# Side-chain recognition between a minibinder and an ABM domain protein

The target was an ABM domain-containing protein from Bacillales, of which the sequence here may represent one domain.

Target sequence: MSALITMALYQPHEGKEEQLNEVLRNHIKTLEAENLITSREPIRARAANGTVIEIFEWRSEQAKDAAHESPGVMRVWNEIMEIAEIKSLSSLGEANHPFPNFAPYTV

The site combined a helical surface, running from Lys64 to Glu82, with a strand and loop comprising Glu85 to Ser88. Its nonpolar side chains included Met74, Trp77, Met81 and Ile86, and its polar ones Asp65, His68, Glu69, Asn78 and Lys87.

Starting minibinder, 91 residues: LGLFANPDLDLEGLSDDEAFDAVFRAFWYVAQNGVSLREAFRRDGIAPQHDRLLRRVRRSARLRRAVRERFGRYREPVTQAFVRELLGEAQ

Co-folded model of the target and the binder:
């Protein structure tokens, strides 16, 4: 079964930018602890409108689907959704550029 | 694995908390795969369970409120479509 790359987009609610940063400090670590993602270094970026982008590699489609059954992962995803909106890539103005650029984002 | 670990899960017999967890899992599947809720159930081979989940959610005022509170702030079209399908509400 093949690994796959995901781009997850989180637009923090107004005033929740720091809270999103704090929650995301544990997101990748939680996925790693559950053996759901590969050792490929995740990338985090920030779009002009404040949306945070996480790019990471699931070990397989089965691992991606299994994340829904992990109480630890679901707790993190629930925290994210309380303070941010999950967005499509097309919601970004940068998506209209053939070579979009994003600022580095640090957790 | 598919949408639920047990494809024969009695969705109508779930508690409100269990049903909300099922809704939350279904949302992530829909969002990650870019499909409607009905299509998610069809693709996973559990099409009859779709109407069972909808009935379970719609019969509980508490659960309908929880869904609106969690998802109602969102402007993303896929999220709005998910909520409309789940609750049966026109906008």
């Amino acid at each position: 079964m093949s690994a796959l790359i995901t781009m997850a987009l989180y637009q923090p609610h107004e005033g929740k930018e720091e809270q999103l940063n704090e929650v995301l400090r544990n997101h990748i670590k939680t996925l790693e602890a559950e053996n759901l993602i590969t050792s490929r270094e995740p990338i985090r970026a920030r779009a002009a409108n404040g949306t945070v982008i996480e790019i990471f590699e699931w070990r397989s489609e089965q691992a991606k689907d299994a994340a829904h059954e992990s109480p630890g992962v679901m707790r993190v995803w629930n925290e994210i959704m309380e303070i941010a909106e999950i967005k499509s890539l097309s919601s970004l103005g940068e998506a209209n550029h053939p070579f979009p650029n994003f600022a580095p984002y640090t957790v | 694995l598919g949408l639920f670990a047990n494809p024969d899960l009695d969705l109508e017999g779930l508690s409100d908390d269990e049903a909300f967890d099922a809704v939350f899992r279904a949302f992530w599947y829909v969002a990650q795969n870019g499909v409607s809720l009905r299509e998610a159930f069809r693709r996973d081979g559990i099409a009859p369970q779709h109407d069972r989940l909808l009935r379970r959610v719609r019969r509980s005022a508490r659960l309908r409120r929880a869904v609106r509170e969690r998802f109602g702030r969102y402007r993303e079209p896929v999220t709005q479509a998910f909520v409309r399908e789940l609750l049966g509400e026109a906008q």

The binder met this site through helix 1, helix 4 and the loop after helix 4. All structures and effects on binding described here came from calculation, not experiment. Each trial mutated the best binder so far, called the parent, and was judged against it.

Trial 1. Phe27, which lay against target Met81 from helix 1, was mutated to Met. Binding was predicted to be essentially unchanged, and the parent was kept. Methionine reached the same partner, suggesting that this contact did not require an aromatic ring.

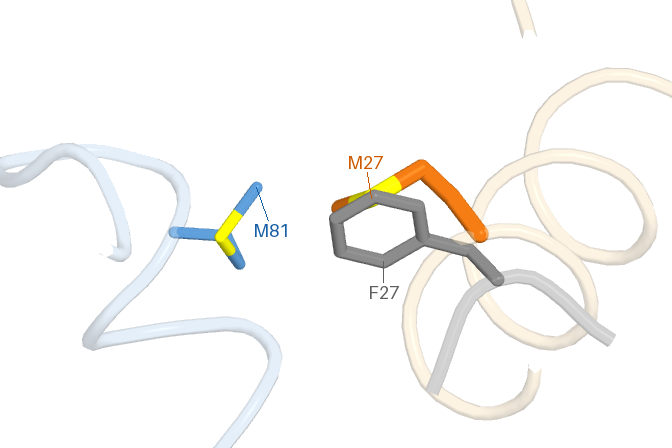
Phe27 to Met beside target Met81, with the old side chain in gray, the new one in orange and the target in blue. The close-ups each come from a single predicted structure, whose polar contacts are dashed; some don't hold up in repeat predictions, and the text doesn't count them.

Trial 2. Two loop mutations were combined, Arg75 to His and Glu76 to His. Both old residues made backbone hydrogen bonds to target Glu85, while Glu76 also formed a salt bridge with target Lys87 and hydrogen bonds with Ser88. The pair was predicted to weaken binding and was dropped. No reliable bound structure emerged; loss of the carboxylate was a plausible cause, though the mutations were not separated.

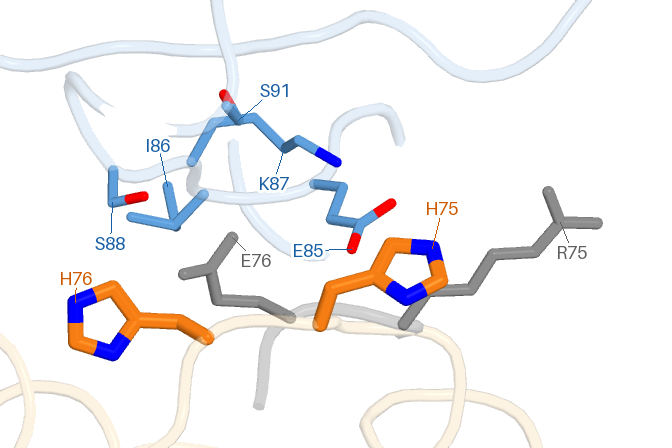
Arg75 to His and Glu76 to His near target Glu85, Lys87 and Ser88.

Trial 3. Phe27 to Leu again replaced the ring resting on target Met81. The variant was expected to bind about as well as the parent, which remained in place. Leucine only grazed Met81, so close packing here seemed to contribute little.

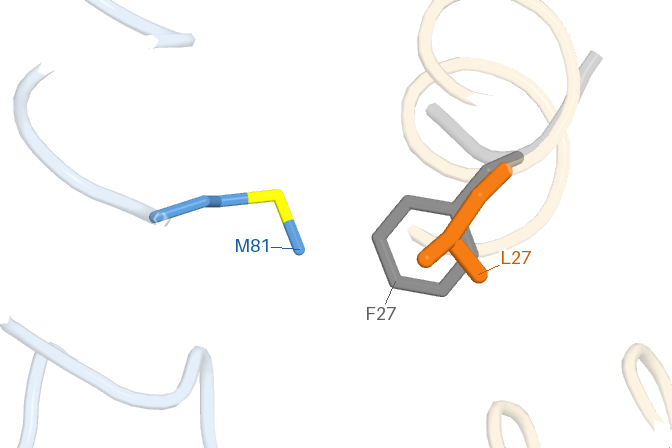
Phe27 to Leu beside target Met81.

Trial 4. Trp28 to Met was paired with Arg75 to Asp. The tryptophan, in helix 1, had rested on target Trp77, Met81 and Ile86, and the arginine's backbone had bonded to target Glu85. Together they were predicted to strengthen binding, and the variant became the parent. Met28 lay against target Met74, Trp77 and Ile86. Asp75 kept the backbone bond and took over the salt bridge to target Lys87 from Glu76, despite the like charge of Glu85 nearby. A more pliable nonpolar side chain, a better charge match with Lys87, or both could have accounted for the gain.

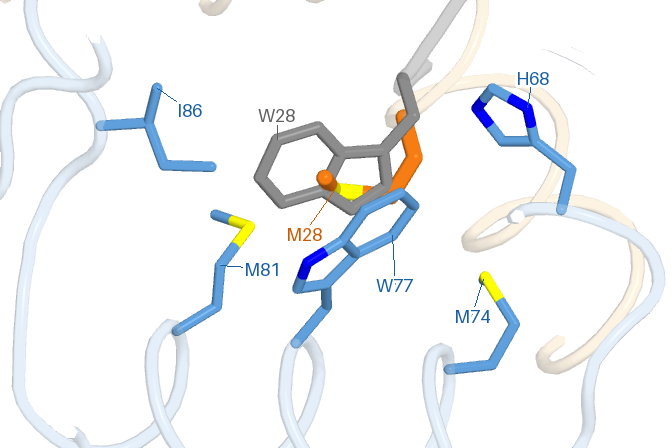
Trp28 to Met among target His68, Met74, Trp77, Met81 and Ile86.

Trial 5. Met28 to Glu was made with Tyr74 to Phe. Met28 had occupied the target's nonpolar patch, while the loop tyrosine had touched target His13, Met81 and Glu85 and hydrogen-bonded to the backbone of Met81 and Ala84. Binding was predicted to diminish sharply, and neither mutation was kept. The complex could not be modelled with confidence. Burying a charge at position 28 was the likely penalty, although removal of the tyrosine hydroxyl could not be excluded.

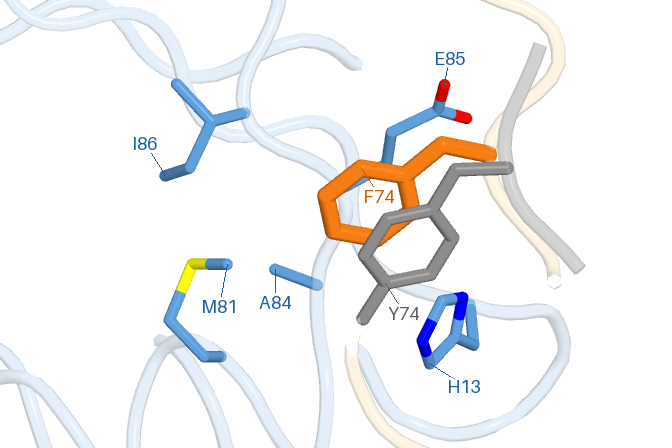
Tyr74 to Phe near target His13, Met81, Ala84 and Glu85.

Trial 6. Glu76 was mutated to Tyr. The glutamate had lain along target Lys87 and Ser88, bonding to the serine's side chain and backbone. This variant was expected to be a much weaker binder and was set aside. Its placement was uncertain, but a bulky ring probably could not reproduce the carboxylate's hydrogen bonds.

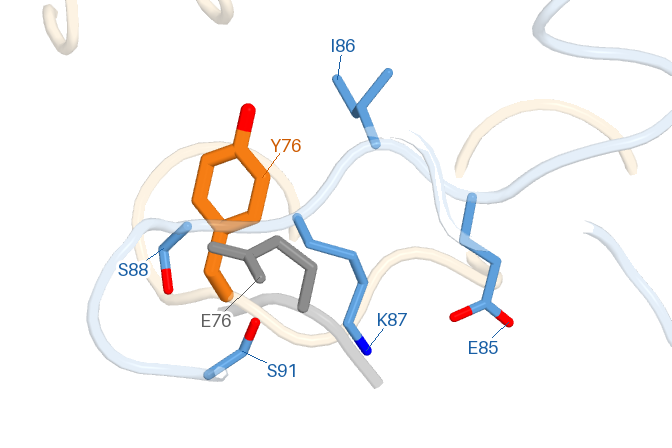
Glu76 to Tyr beside target Glu85, Lys87 and Ser88.

Trial 7. Arg25 to Gln altered a helix 1 residue that touched target Met74 and bonded to the backbone of His68. Predicted binding hardly moved, so the parent stood. Glutamine preserved both contacts and added a hydrogen bond to target Glu69, while the binder's Tyr74 lost its hold on target Met81. A positive charge appeared dispensable at position 25.

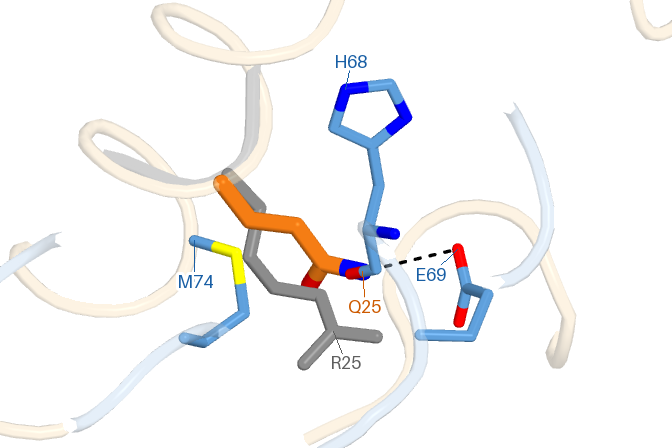
Arg25 to Gln with target His68, Glu69 and Met74.

Trial 8. Phe71 to Gln and Arg73 to Met changed a helix 4 residue lying on target Met81 and a loop residue lying on target His13. The combination was predicted to weaken binding greatly and was discarded. With no dependable structure, the reason remained conjecture: a polar amide may have been a poor partner for Met81, but either mutation could have been responsible.

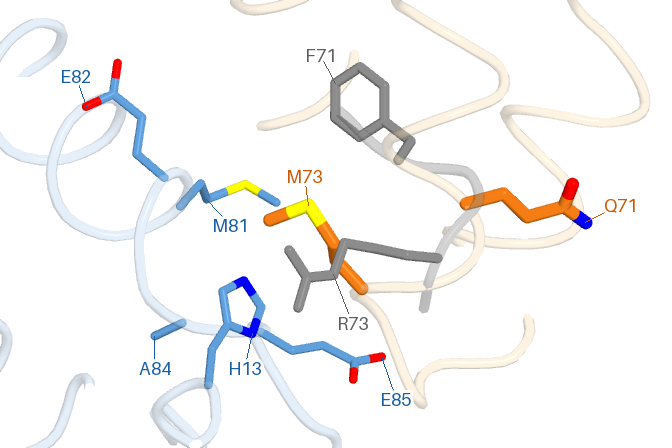
Phe71 to Gln and Arg73 to Met, overlaid on the parent's pose near target His13, Met81 and Glu82.

Trial 9. Arg25, in contact with target Met74 and the His68 backbone, was next mutated to Tyr. The change was predicted to diminish binding, and arginine stayed. Tyrosine still reached Met74, but both it and the binder's Tyr29 lacked the earlier hydrogen bonds to His68. A rigid ring presumably fitted this partly polar spot less well than a flexible side chain.

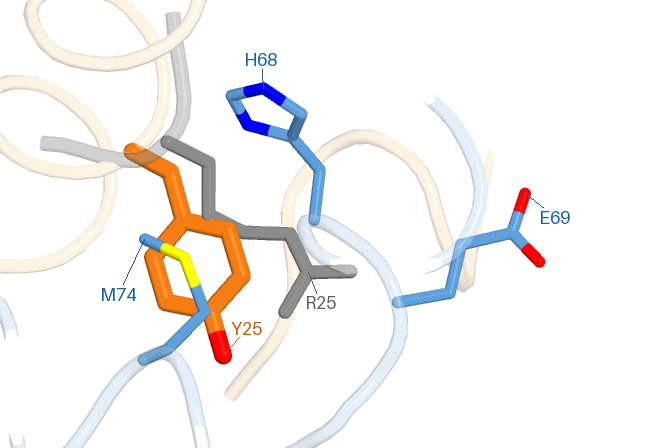
Arg25 to Tyr with target His68, Glu69 and Met74.

Trial 10. Gly2 to His accompanied Glu76 to Trp. The glycine had only brushed target Glu69, whereas the glutamate had engaged target Lys87 and Ser88. A far weaker binder was expected, and the parent was retained. No trustworthy arrangement was found. By analogy with trial 6, the large ring at position 76 was the likelier cause.

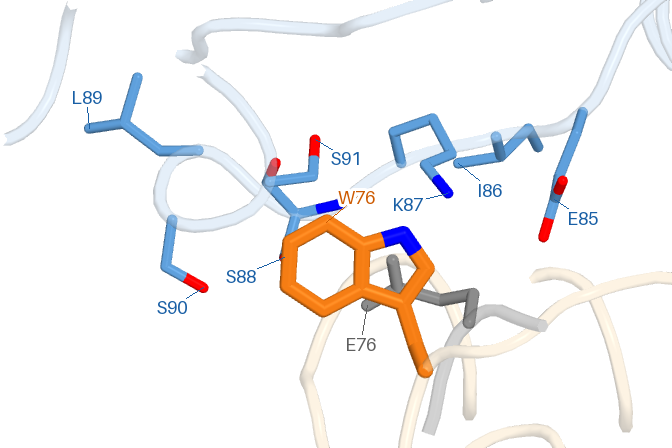
Glu76 to Trp, overlaid on the parent's pose along target Glu85 to Ser91.

Trial 11. Glu76 to Ile put a branched nonpolar side chain where the carboxylate had bonded to target Ser88. It was predicted to weaken binding, though less severely than tyrosine, and was not adopted. Its contacts could not be established, but failure of an aliphatic residue suggested that the polar bonds mattered as well as size.

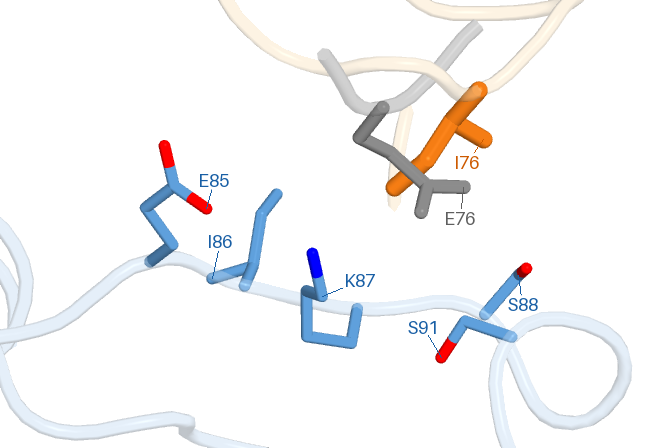
Glu76 to Ile beside target Glu85, Lys87 and Ser88.

Trial 12. Asp21, a helix 1 residue with no persistent target contact, was mutated to Ala. No appreciable change in binding was predicted, and the parent was kept. Alanine likewise stayed clear of the target, consistent with a peripheral position in this parent.

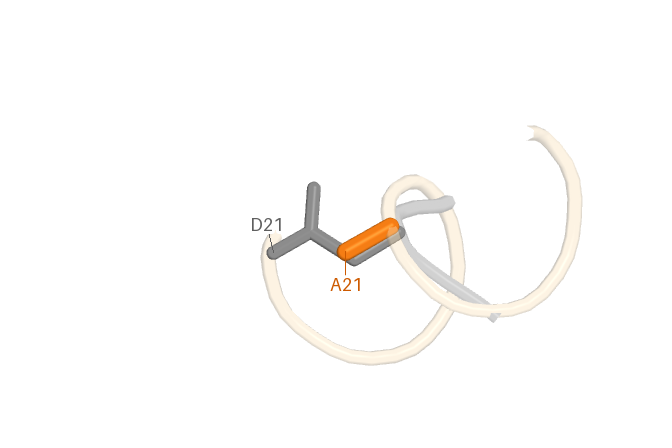
Asp21 to Ala, with no target residue near enough to draw.

Trial 13. Gly2 to Asn added a side chain where the binder skimmed target Glu69. The variant was expected to be an equivalent binder and was not carried forward. Asparagine made the same glancing contact, probably too slight to matter.

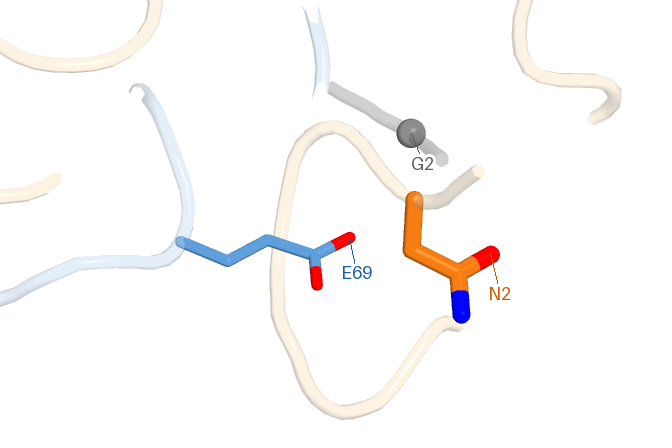
Gly2 to Asn near target Glu69.

Trial 14. Tyr29 to Ser and Asn33 to Arg were made in helix 1, where the tyrosine had leaned on target His68 and the asparagine had hydrogen-bonded to target Lys64. They were predicted to diminish binding and were left behind. Ser29 scarcely reached His68, and Arg33 found no stable partner. Lost ring packing, or a positive charge replacing a hydrogen-bond acceptor near lysine, could each have contributed.

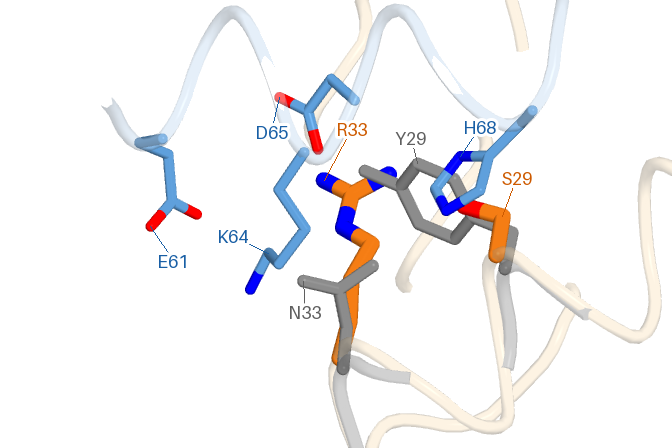
Tyr29 to Ser and Asn33 to Arg near target Lys64, Asp65 and His68.

Trial 15. Arg25 to His was combined with Phe71 to Trp. The arginine had contacted target His68 and Met74, and the phenylalanine target Met81. Predicted binding weakened greatly, leaving the parent in place. The binding geometry was unresolved; a ring at position 25, crowding at position 71, or both may have been at fault.

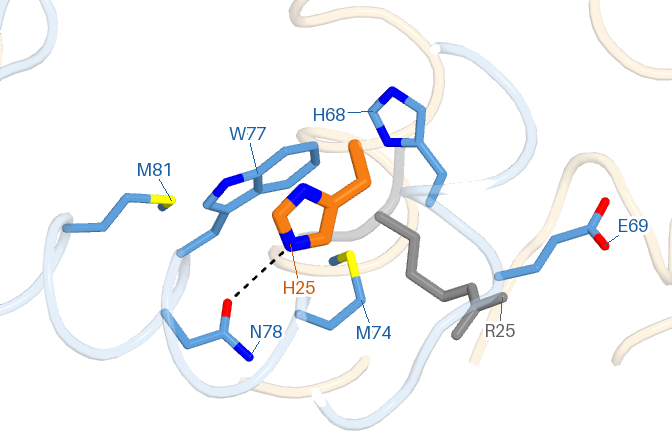
Arg25 to His near target His68, Glu69, Met74 and Trp77.

Trial 16. Arg70 to Asn came with Arg73 to His. From helix 4, Arg70 had hydrogen-bonded to target Asn78 and formed a salt bridge with Glu82, while Arg73 had touched target His13. The result was expected to be a much weaker binder and was rejected. No convincing complex was obtained. Losing the ion pair with Glu82 offered one explanation, though neither mutation was tested alone.

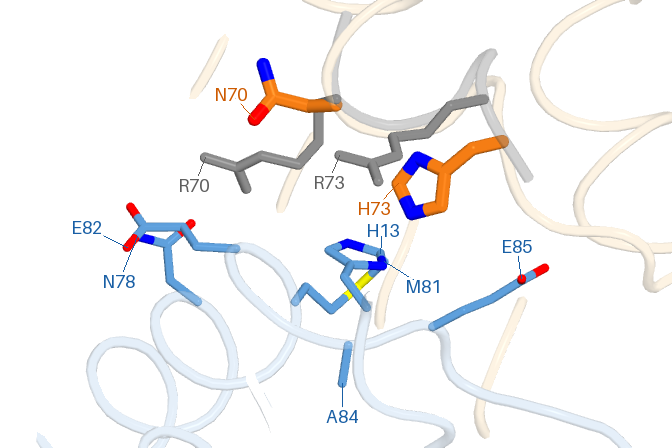
Arg70 to Asn and Arg73 to His, overlaid on the parent's pose near target His13, Asn78 and Glu82.

Trial 17. Tyr74 to Ser removed the ring that lay on target His13, Met81 and Glu85 and whose hydroxyl reached the target backbone. The mutation was predicted to boost binding and entered the parent. Serine hydrogen-bonded to Glu85, and the binder's Glu76 regained its salt bridge with target Lys87, although Asp75 and Glu76 lost their backbone bonds to Glu85 and Arg73 left His13. The smaller residue may have let the loop settle more favorably, but the contacts alone did not clearly explain the gain.

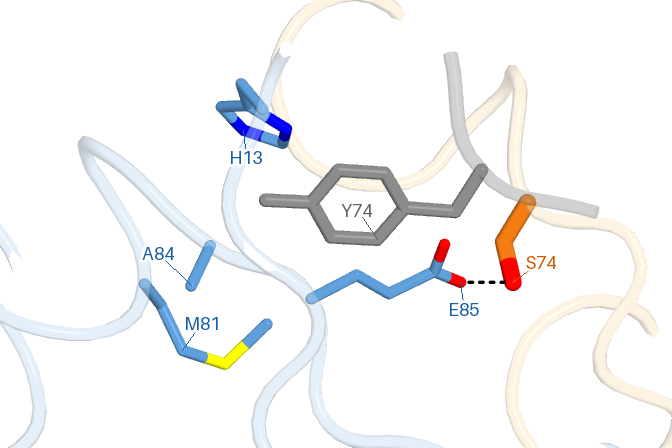
Tyr74 to Ser near target His13, Met81, Ala84 and Glu85.

Trial 18. Asp44, in helix 2 and without a lasting target contact, was mutated to Met. This variant was expected to be a stronger binder and became the parent. Methionine had no steady partner either, but the binder's Arg43 gained a salt bridge to target Asp65, and its Tyr29 and Gln32 gained hydrogen bonds to target Glu69 and Lys64, respectively. The effect seemed indirect: removing a negative charge may have eased the approach to an acidic surface.

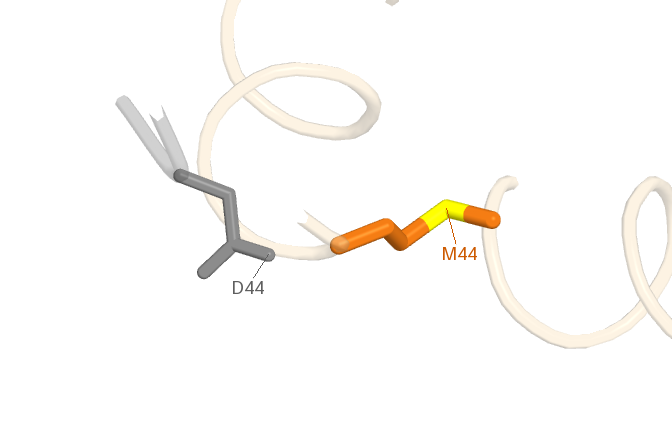
Asp44 to Met, with the old binder overlaid on the new pose and no target residue near enough to draw.

Trial 19. Phe24 to Arg was joined with Arg25 to Gln. The phenylalanine had covered target Met74, Trp77, Asn78 and Met81; Arg25 had contacted target His68 and Met74 and, in this parent, paired with Glu69. The mutations were predicted to strengthen binding, and both were kept. Arg24 lay along target Met81 and formed a salt bridge with Glu82, while Gln25 touched only Met74. The binder's Phe4 and Ala5 also came to rest on target His68 and Glu69. Because Gln25 had been neutral in an earlier parent, the new ion pair was a plausible source of the gain, but Arg24 was never tested alone.

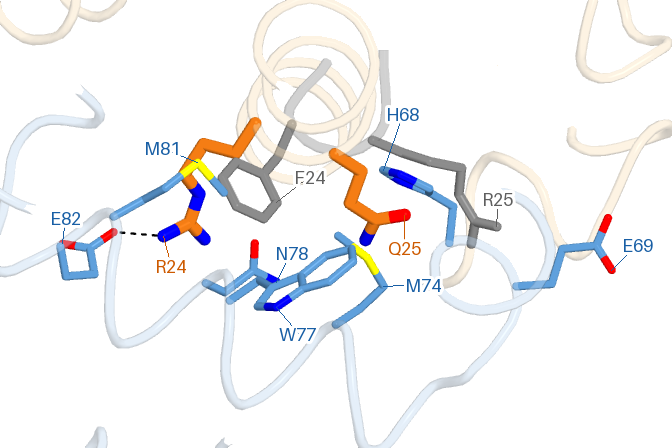
Phe24 to Arg and Arg25 to Gln near target His68, Met74, Met81 and Glu82.

This last variant was the best overall and was expected to be a far stronger binder than the starting design. It carried Phe24 to Arg, Arg25 to Gln, Trp28 to Met, Asp44 to Met, Tyr74 to Ser and Arg75 to Asp. In its confidently modelled interface, Met44 now rested on target Asp65 and Glu69, Phe27 touched target Ile86, and Asp21 bonded to target Asn78.

Final sequence: LGLFANPDLDLEGLSDDEAFDAVRQAFMYVAQNGVSLREAFRRMGIAPQHDRLLRRVRRSARLRRAVRERFGRSDEPVTQAFVRELLGEAQ

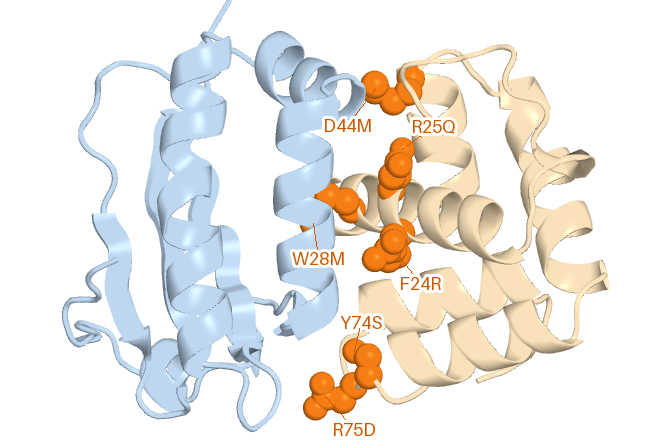
The final complex, with the target in pale blue, the binder in pale orange and side chains that differ from the start as orange spheres.

The predictions favored a nonpolar center bordered by matched charges and hydrogen bonds. At the center, the binder's Met28 covered target Trp77, Met81 and Ile86, and position 27 accepted several nonpolar side chains. In the loop, they favored a small polar residue at 74 facing target Glu85, and acids at 75 and 76 facing target Lys87. Glu76, which also bonded to target Ser88, was the clearest preference, since every variant lacking it was predicted to bind more weakly. Arginines at binder positions 24 and 70 complemented target Glu82, Tyr29 and Asn33 served target His68 and Lys64, and methionine was preferred to aspartate at 44, near target Asp65 and Glu69.

The predictions argued against aromatic or nonpolar replacements for the binder's Glu76, and against a ring at position 25, where arginine or glutamine sufficed. Less certainly, because the evidence came from paired mutations, they also disfavored an acid at 28, the joint loss of Tyr29 and Asn33, and changes to Arg70, Phe71 and Arg73.